Mutations in an antibody Fv directed at a DUF6894 protein

The target was a DUF6894 domain-containing protein from Mesorhizobium: MALYYFDVRDNDRLFPDDEGTRLAGGLNAARAEAFAALADYVREIAPPDRRCCLAIEVRDEHSQPILKATMTFEFELIGRQI

The starting Fv, numbered sequentially along each chain, was: VH: QVQLQESGPGLVKPSETLSLTCTVSGFSVGRYSGHWVRQAPGKGLEWLGVILRNGRTVYNTPFTSRLTISVDTSKNQFSLKLSSVTAADTAVYYCARSKFPALDHWGQGTLVTVSS VL: EIVLTQSPDFQSVTPKEKVTITCRASQSVLFLLHWYQQKPDQSPKLLIKHEYILESGIPSRFSGSGSGTDFTLTINSLEAEDAATYYCQQSFSYLWTFGQGTKLEIK

The predicted pose of the binder on its target:
């Protein structure tokens, strides 16, 4: 078991993970958890007007950055606006 | 240490409003989603709804007209109100939190009986 | 609504045996499937999140596997303290659902 921190970045805003999460399985488990955290967080954000970048920035227990999982999506109105 | 505790009346009359409060410690209610889950005696778990970190609520379909979940960040609490209760609403009510869409911490549960 | 169907509903098991509990979703929930243990007169406790990730403090005899619609909770070498009801739960839909539960008793 190792302690990892999963910070949430919503465009320019950072929401630090003060609690951390203990995981067995090292970096592979941390990568899977980061992906799950992205899936969860996207449900909670307000719909962006055009472009959105969400990231989970993972730190180890020494606060060293070890990976970043990023999701980017865009919204564009197409066709006739009635 | 993360803890959640349900509080409220254990007996509610039919047609009235069931009102419960979840008091949390070890985390701020605004940093995690708060959930309510219930369990009728001898039955399985039933998800009632959630108040999300941004204050939005999602209610399970049977409860959309009767359920209100709210948060009070100054008291570090979130609450449930279920209106127009019947005997079918008799259950143990749990509050829980989610981090990365799993319910990682639960309260002890409180039995609410709907009876005349 | 995503329906989760567990099997079996009830199982009487002998200590040290391998126990397998299944959860089938009515549609894909990707990896957003979680397992909870509820001992008699206690609150549910998270065992496994995201299909296979063991929660901190949970014994290594518990494991999860599966994908999409078919998921398995395995207890390798059952202990007497594992007598409980086990629930799967999906968080893929905005409407969360639990399976009906699987009760394990020790013979």
């Amino acid at each position: 078991m190792a302690l990892y921190y999963f910070d949430v970045r919503d465009n320019d805003r950072l929401f630090p993970d003060d609690e951390g999460t203990r995981l067995a399985g090292g970096l592979n488990a941390a990568r899977a958890e980061a992906f799950a955290a992205l899936a969860d967080y996207v449900r909670e954000i307000a719909p962006p007007d055009r472009r959105c970048c969400l990231a989970i920035e993972v730190r180890d227990e020494h606060s060293q950055p070890i990976l970043k999982a990023t999701m980017t999506f865009e919204f564009e109105l197409i066709g006739r606006q009635i | 240490q993360v803890q959640l505790q349900e509080s409220g009346p254990g007996l509610v009359k039919p047609s009235e409003t069931l009102s419960l409060t979840c008091t949390v410690s070890g985390f701020s209610v605004g940093r995690y989603s708060g959930h309510w889950v219930r369990q009728a005696p001898g039955k399985g778990l039933e998800w009632l709804g959630v108040i999300l970190r941004n204050g939005r609520t999602v209610y399970n379909t049977p409860f959309t007209s009767r359920l209100t979940i709210s948060v009070d960040t100054s008291k570090n609490q979130f609450s449930l109100k279920l209106s127009s209760v019947t005997a079918a609403d008799t259950a143990v009510y749990y509050c829980a939190r989610s981090k990365f869409p799993a319910l990682d911490h639960w309260g002890q549960g409180t039995l609410v009986t709907v009876s005349s | 609504e995503i329906v989760l169907t567990q099997s079996p509903d009830f199982q009487s098991v002998t200590p040290k045996e391998k126990v397998t509990i299944t959860c089938r979703a009515s549609q894909s929930v990707l990896f957003l499937l979680h397992w909870y243990q509820q001992k008699p007169d206690q609150s549910p406790k998270l065992l496994i999140k995201h299909e296979y990730i063991l929660e901190s403090g949970i014994p290594s005899r518990f494991s999860g596997s599966g994908s999409g619609t078919d998921f398995t909770l395995t207890i390798n070498s059952l202990e007497a303290e594992d007598a409980a009801t086990y629930y799967c739960q999906q968080s893929f839909s905005y409407l969360w659902t639990f399976g009906q539960g699987t009760k394990l008793e020790i013979k």

All structures and binding outcomes here were computed predictions, and none was checked by experiment.

The starting Fv served as the initial reference. The first mutant combined heavy-chain Y32->K in CDR-H1 with R97->H in CDR-H3. Y32 had grazed target E19, and R97 had formed a salt bridge with it. Carrying both mutations, the Fv was predicted to bind worse than the reference. No reliable structure emerged, but histidine, being short and mostly neutral, was probably a poor substitute for arginine beside a carboxylate.

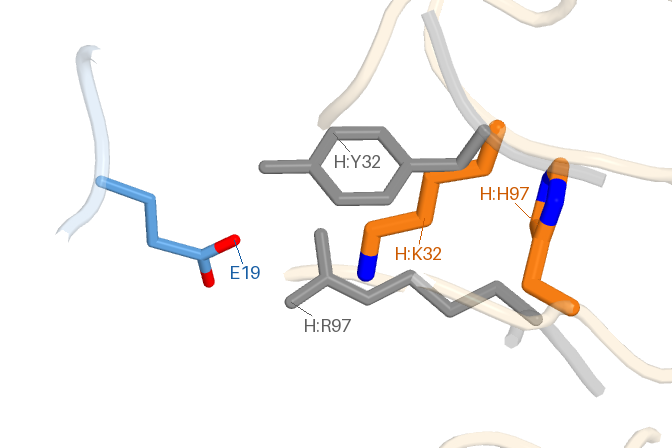
Heavy-chain Y32->K and R97->H beside target E19, with old side chains in gray, new ones in orange and the target in blue. Throughout, dashed lines are the polar contacts of just the one model drawn; the description keeps to bonds found in a majority of the models.

Heavy-chain Y32->F was paired with R53->H in CDR-H2. Y32 lay at the fringe of target E19, while R53 formed salt bridges with target D40 and E44. Upon these mutations, the complex was expected to form less readily. Its geometry was uncertain, though the loss of a positive charge facing two acids was a plausible cause.

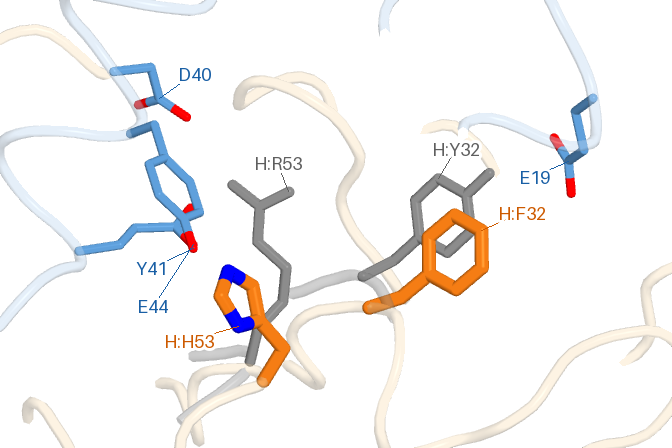
Heavy-chain R53->H and Y32->F with target E19, D40, Y41 and E44.

Heavy-chain R97->H was next joined by light-chain F92->E in CDR-L3. R97 had paired with target E19, and the F92 backbone had hydrogen-bonded to target R43. In predicted binding, this mutant was inferior to the reference. Its contacts could not be assigned, but both mutations shifted the Fv toward negative charge, which presumably suited this acidic site poorly.

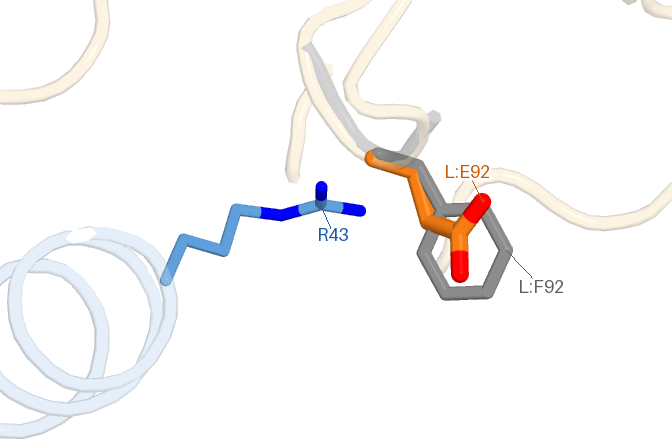
Light-chain F92->E near target R43, with the mutant laid onto the pose of the reference.

Heavy-chain F100->H in CDR-H3 came with light-chain F92->V. F100 had rested against target strand residue F6 and helix residues E33 and A37, while F92 held target R43 through its backbone. The result was greatly improved predicted binding, and this mutant became the reference. H100 preserved the packing and added a hydrogen bond to target E33, and V92 kept the backbone bond. Heavy-chain K99 moved its salt bridge from target D17 to E19, and heavy-chain P101 and light-chain L32 both met target A36. A ring able to hydrogen-bond probably suited this partly polar site, although neither mutation was tested alone.

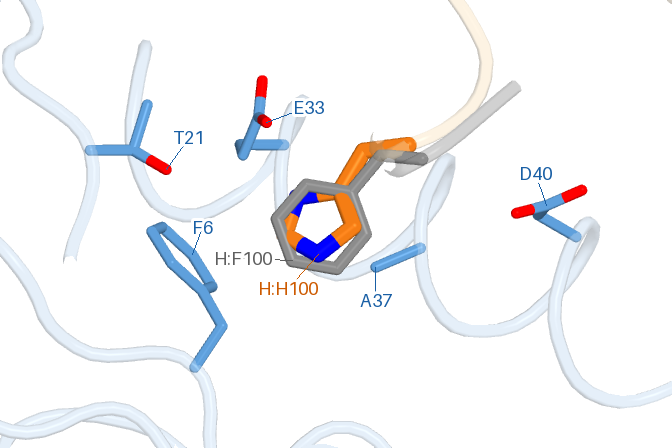
Heavy-chain F100->H among target F6, T21, E33, A37 and D40.

Heavy-chain Y32->R and H100->L replaced residues that now hydrogen-bonded to target E19 and E33, respectively. With these mutations applied, computed binding went down sharply. The model gave no dependable arrangement of the complex. Leucine offers neither a flat ring nor a polar group, which may have mattered, but the arginine could also have contributed.

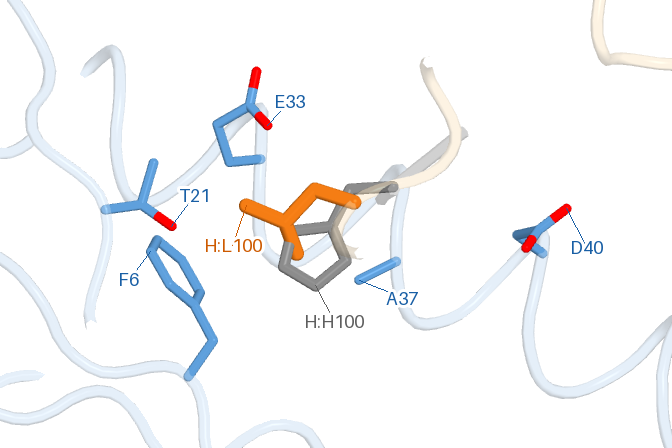
Heavy-chain H100->L among target F6, T21, E33, A37 and D40.

Heavy-chain P101->N altered a CDR-H3 proline lying against target A36 and D40. Its predicted effect on binding was strongly favorable, and the mutant became the reference. N101 stayed against D40 and hydrogen-bonded to target R43 and the A36 backbone. Neighboring heavy-chain H100 gained contact with A36 and a backbone hydrogen bond to D40, although light-chain V92 and Y94 lost their bonds to R43. Proline restricts the backbone and lacks an amide hydrogen, so its removal may have let the loop settle onto the helix.

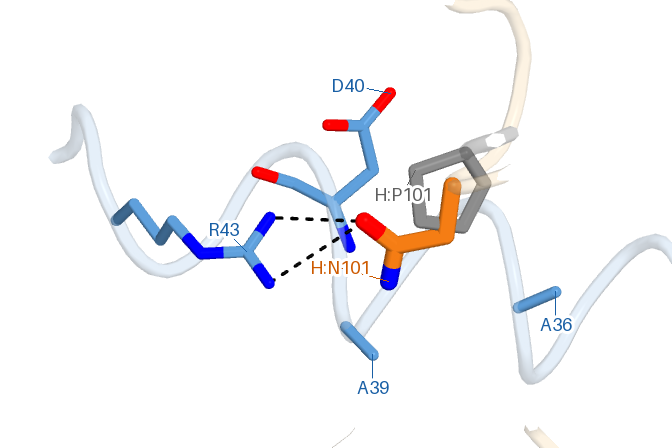
Heavy-chain P101->N with target A36, A39, D40 and R43.

Heavy-chain Y32->H changed only the tyrosine that hydrogen-bonded to target E19. Carrying it, the Fv was predicted to bind like the reference, which was retained. H32 only brushed E19, and heavy-chain R31 lost its salt bridge to target D18. These CDR-H1 contacts therefore seemed to contribute little.

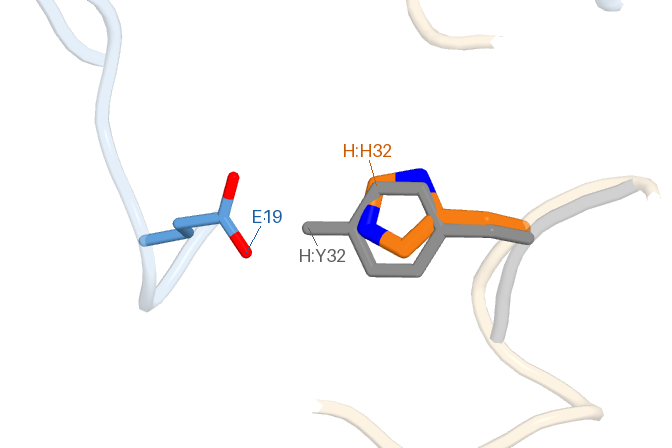
Heavy-chain Y32->H beside target E19.

Heavy-chain R97->H was combined with light-chain W96->K in CDR-L3. R97 had bridged to target E19, and W96 had skimmed target R43. Upon these mutations, the modelled complex formed far less readily. H97 made no lasting contact, and K96 placed a positive charge near R43. Heavy-chain N101 lost its bond to R43, and heavy-chain H100 its contacts with target A36 and D40. A missing ion pair and a new repulsion probably acted together.

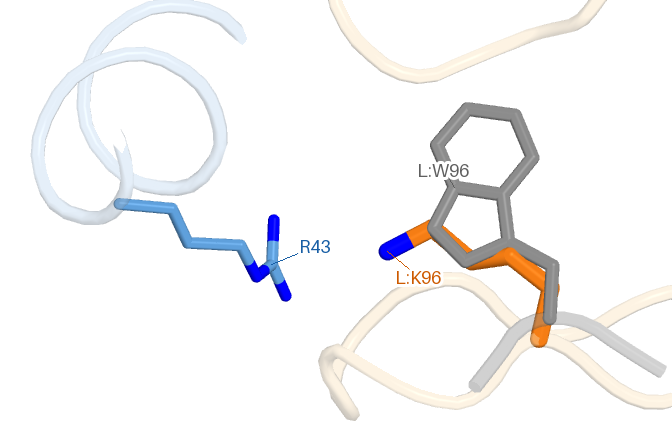
Light-chain W96->K beside target R43.

Heavy-chain R31->N and K99->W replaced two basic residues facing a target loop. R31 had paired with target D18, while K99, in CDR-H3, had paired with target E19 and hydrogen-bonded to T21 and the G20 backbone. In predicted binding, the mutant was far inferior to the reference. N31 had no stable partner, and W99 kept only the bond to T21. A bulky, neutral indole presumably could not reproduce the network around the lysine amine, though the share of each mutation was unresolved.

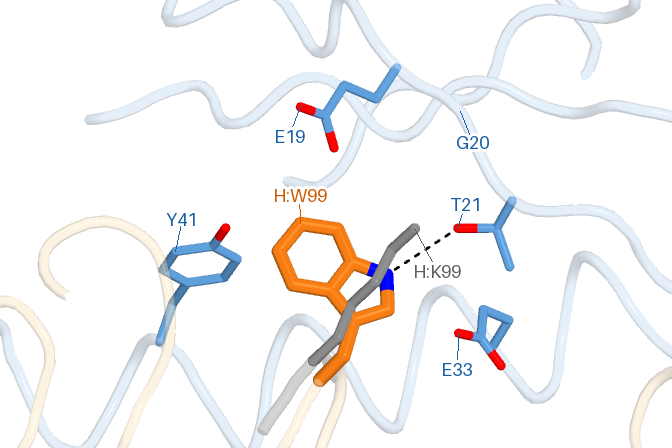
Heavy-chain K99->W with target E19, G20, T21, E33 and Y41.

Heavy-chain R56->I in CDR-H2 accompanied N101->A. R56 had bonded to the backbone of target R43, and N101 to target R43 and A36. On balance, predicted binding was unaffected, and the reference stood. I56 made no persistent contact, while A101 lay against target D40 and bonded to it through its backbone. This suggested that the earlier gain at position 101 owed more to removing proline than to the asparagine side chain.

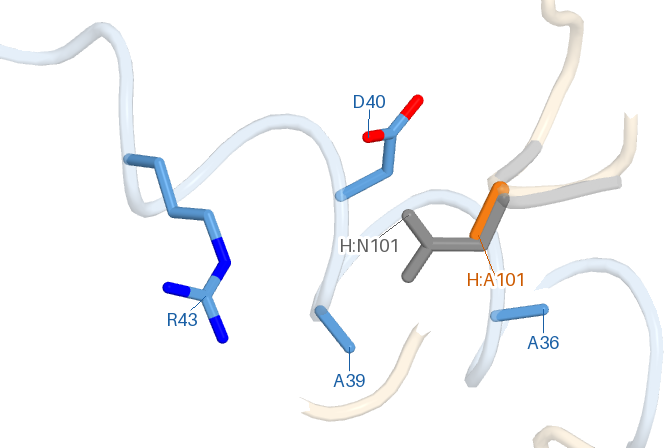
Heavy-chain N101->A with target A36, A39, D40 and R43.

Heavy-chain L52->R and R56->G both fell in CDR-H2, where L52 leaned on target E44 and R56 bonded to the target R43 backbone. With these applied, computed binding stayed flat, and neither was kept. R52 lay against both target residues, and G56 lost contact. The favorable packing of the new arginine may have offset its closeness to the like charge of R43.

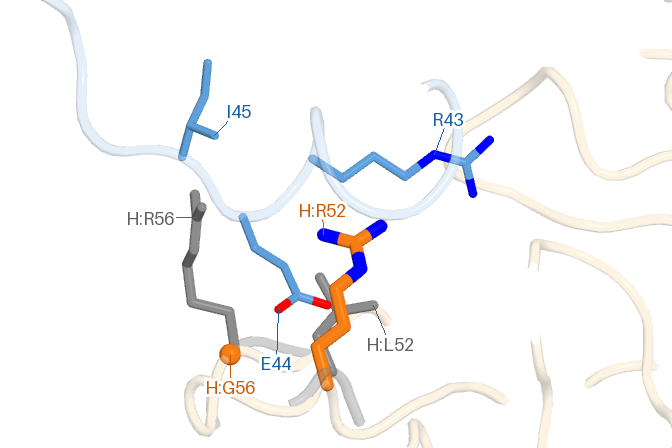
Heavy-chain L52->R and R56->G with target R43, E44 and I45.

Heavy-chain R53->V and N54->T changed adjacent CDR-H2 residues. R53 had formed salt bridges with target D40 and E44 and lain against Y41, while N54 touched target E44. The predicted effect on binding was unfavorable. Both new residues contacted E44 and bonded to it through their backbones, but the salt bridges were gone. As with R53->H, the lost charge was the likeliest explanation, although neither mutant isolated it.

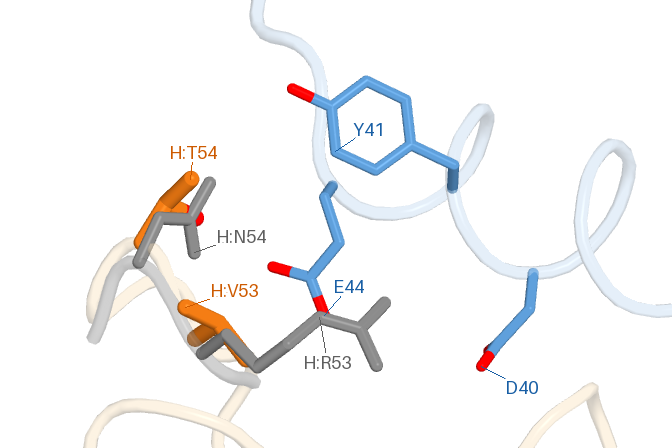
Heavy-chain R53->V and N54->T with target D40, Y41 and E44.

Light-chain L30->G in CDR-L1 came with S93->N in CDR-L3. L30 had no regular contact with the target, and S93 only grazed target R43. Carrying this pair, the Fv was predicted to bind worse than the reference. G30 remained out of contact, while light-chain N93 and Y94 gained hydrogen bonds to R43. The contacts did not explain the decline.

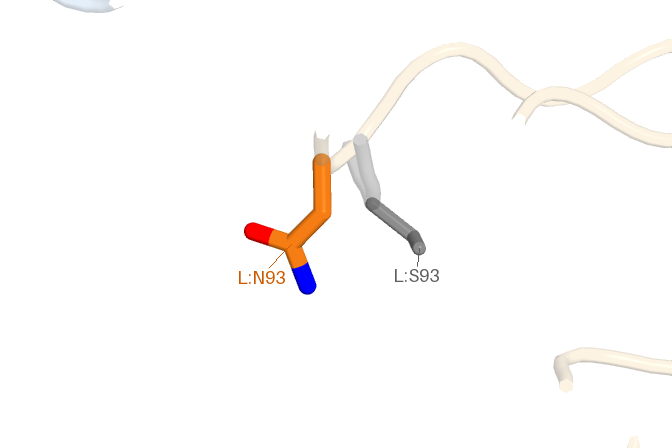
Light-chain S93->N, with no target residue close enough to be drawn.

Heavy-chain N54->S was combined with R56->G. N54 had rested on target E44, and R56 had bonded to the target R43 backbone. Upon these mutations, the complex was expected to form about as readily, so the reference remained. S54 bonded to E44 through its backbone, G56 made no lasting contact, and light-chain V92 regained its bond to R43. The R56 side chain again appeared dispensable.

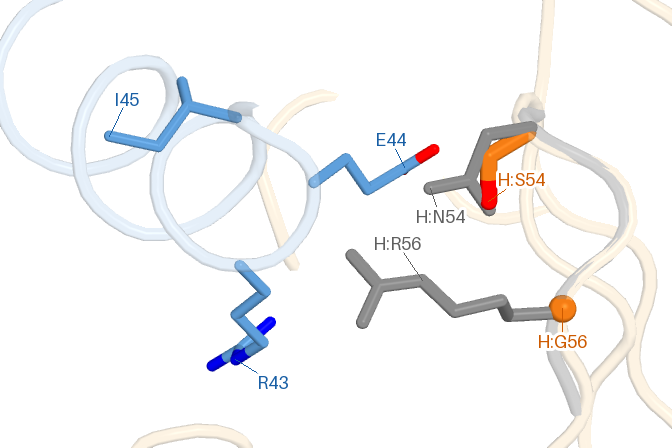
Heavy-chain N54->S and R56->G with target R43, E44 and I45.

Heavy-chain N101->L was paired with light-chain Y52->F in CDR-L2. N101 had touched target D40 and bonded to A36 and R43, whereas Y52 scarcely reached target N28 and A32. In predicted binding, the mutant was superior, and it became the reference. L101 nestled against target A39, D40 and R43, and F52 against target N28, A29 and A32. Nonpolar side chains probably suited this alanine-rich helix, but the gain could not be assigned to either alone.

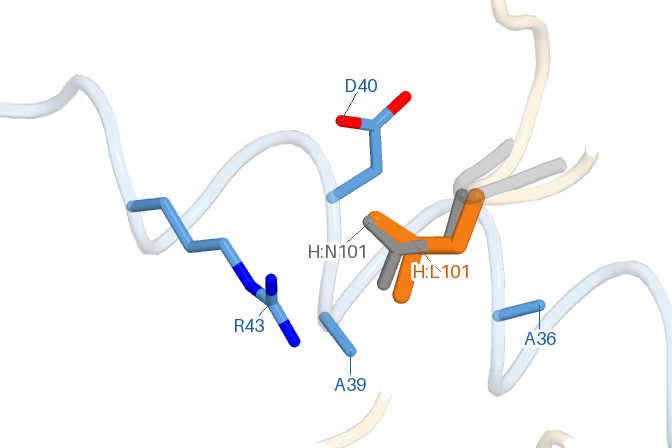
Heavy-chain N101->L with target A36, A39, D40 and R43.

Heavy-chain H100->Y came with light-chain K49->N in the framework. Both old residues had engaged target E33, H100 by a hydrogen bond and K49 by a salt bridge. The result was poorer predicted binding. Y100 still lay against target F6, E33, A36 and A37 but lacked the hydrogen bond to E33, which N49 hardly reached. Depriving this carboxylate of two polar partners was the probable cost.

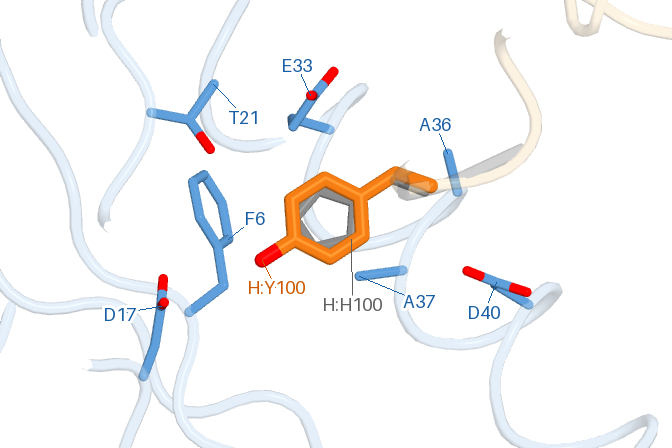
Heavy-chain H100->Y among target F6, T21, E33, A36, A37 and D40.

Heavy-chain S33->N in CDR-H1 accompanied light-chain L95->P in CDR-L3. S33 had brushed target E44, and L95 had no consistent target partner. With these applied, computed binding stayed level, and neither was kept. N33 hydrogen-bonded to target D40, while P95 stayed out of contact. Another bond to an already engaged acid apparently added little.

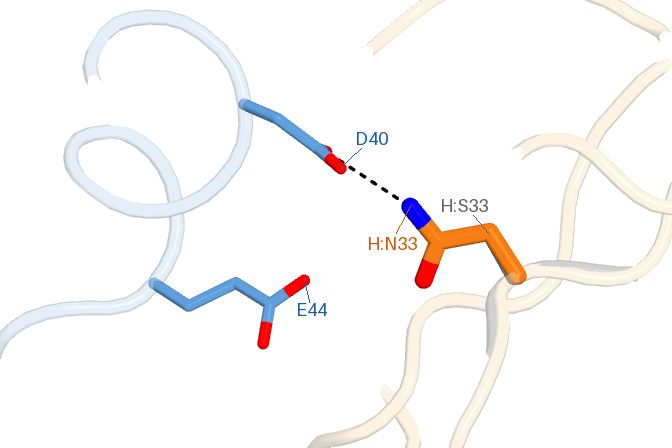
Heavy-chain S33->N with target D40 and E44.

Heavy-chain K99->L changed only the lysine that contacted target E19, G20 and T21. Its predicted effect on binding was unfavorable. L99 merely skimmed target T21 and D40, and heavy-chain R97 also lost its salt bridge to E19. In keeping with K99->W, the charged amine seemed to anchor CDR-H3 to this target loop.

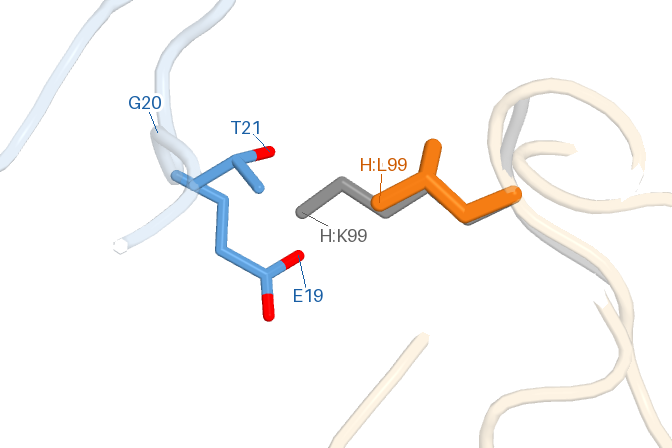
Heavy-chain K99->L with target E19, G20 and T21.

The best Fv overall carried heavy-chain F100->H and P101->L with light-chain Y52->F and F92->V, and was predicted to bind far better than the start. Its sequence was: VH: QVQLQESGPGLVKPSETLSLTCTVSGFSVGRYSGHWVRQAPGKGLEWLGVILRNGRTVYNTPFTSRLTISVDTSKNQFSLKLSSVTAADTAVYYCARSKHLALDHWGQGTLVTVSS VL: EIVLTQSPDFQSVTPKEKVTITCRASQSVLFLLHWYQQKPDQSPKLLIKHEFILESGIPSRFSGSGSGTDFTLTINSLEAEDAATYYCQQSVSYLWTFGQGTKLEIK

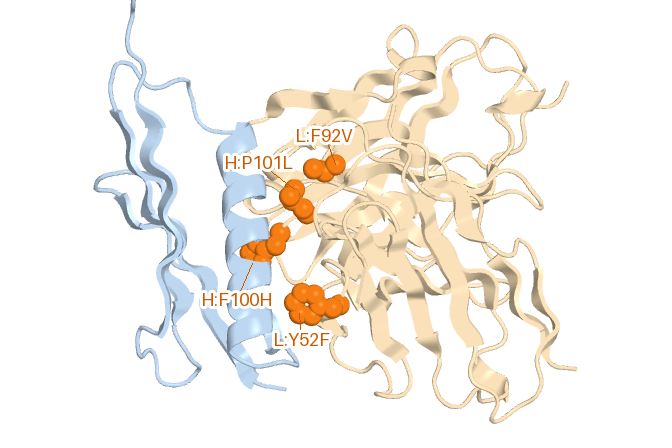
The whole final complex, with the target in pale blue, the Fv in pale orange and side chains that differ from the start as orange spheres.

The predictions favored a binder that met the target's acids with positive charge: heavy-chain R97 and K99 at target E19, and heavy-chain R53 at target D40 and E44. Of these, only K99 was tested alone. Target E33 appeared best served by a hydrogen-bonding ring, heavy-chain H100, together with light-chain K49. Along the alanine-rich helix, the predictions preferred replacing proline at heavy-chain 101, with leucine there and light-chain F52 the best combination tried. Heavy-chain 52, 54 and 56 tolerated some substitution. The changes to avoid were neutralizing the anchoring basic residues and, less certainly, putting leucine or tyrosine at heavy-chain 100, an acid at light-chain 92, or a base at light-chain 96 beside target R43.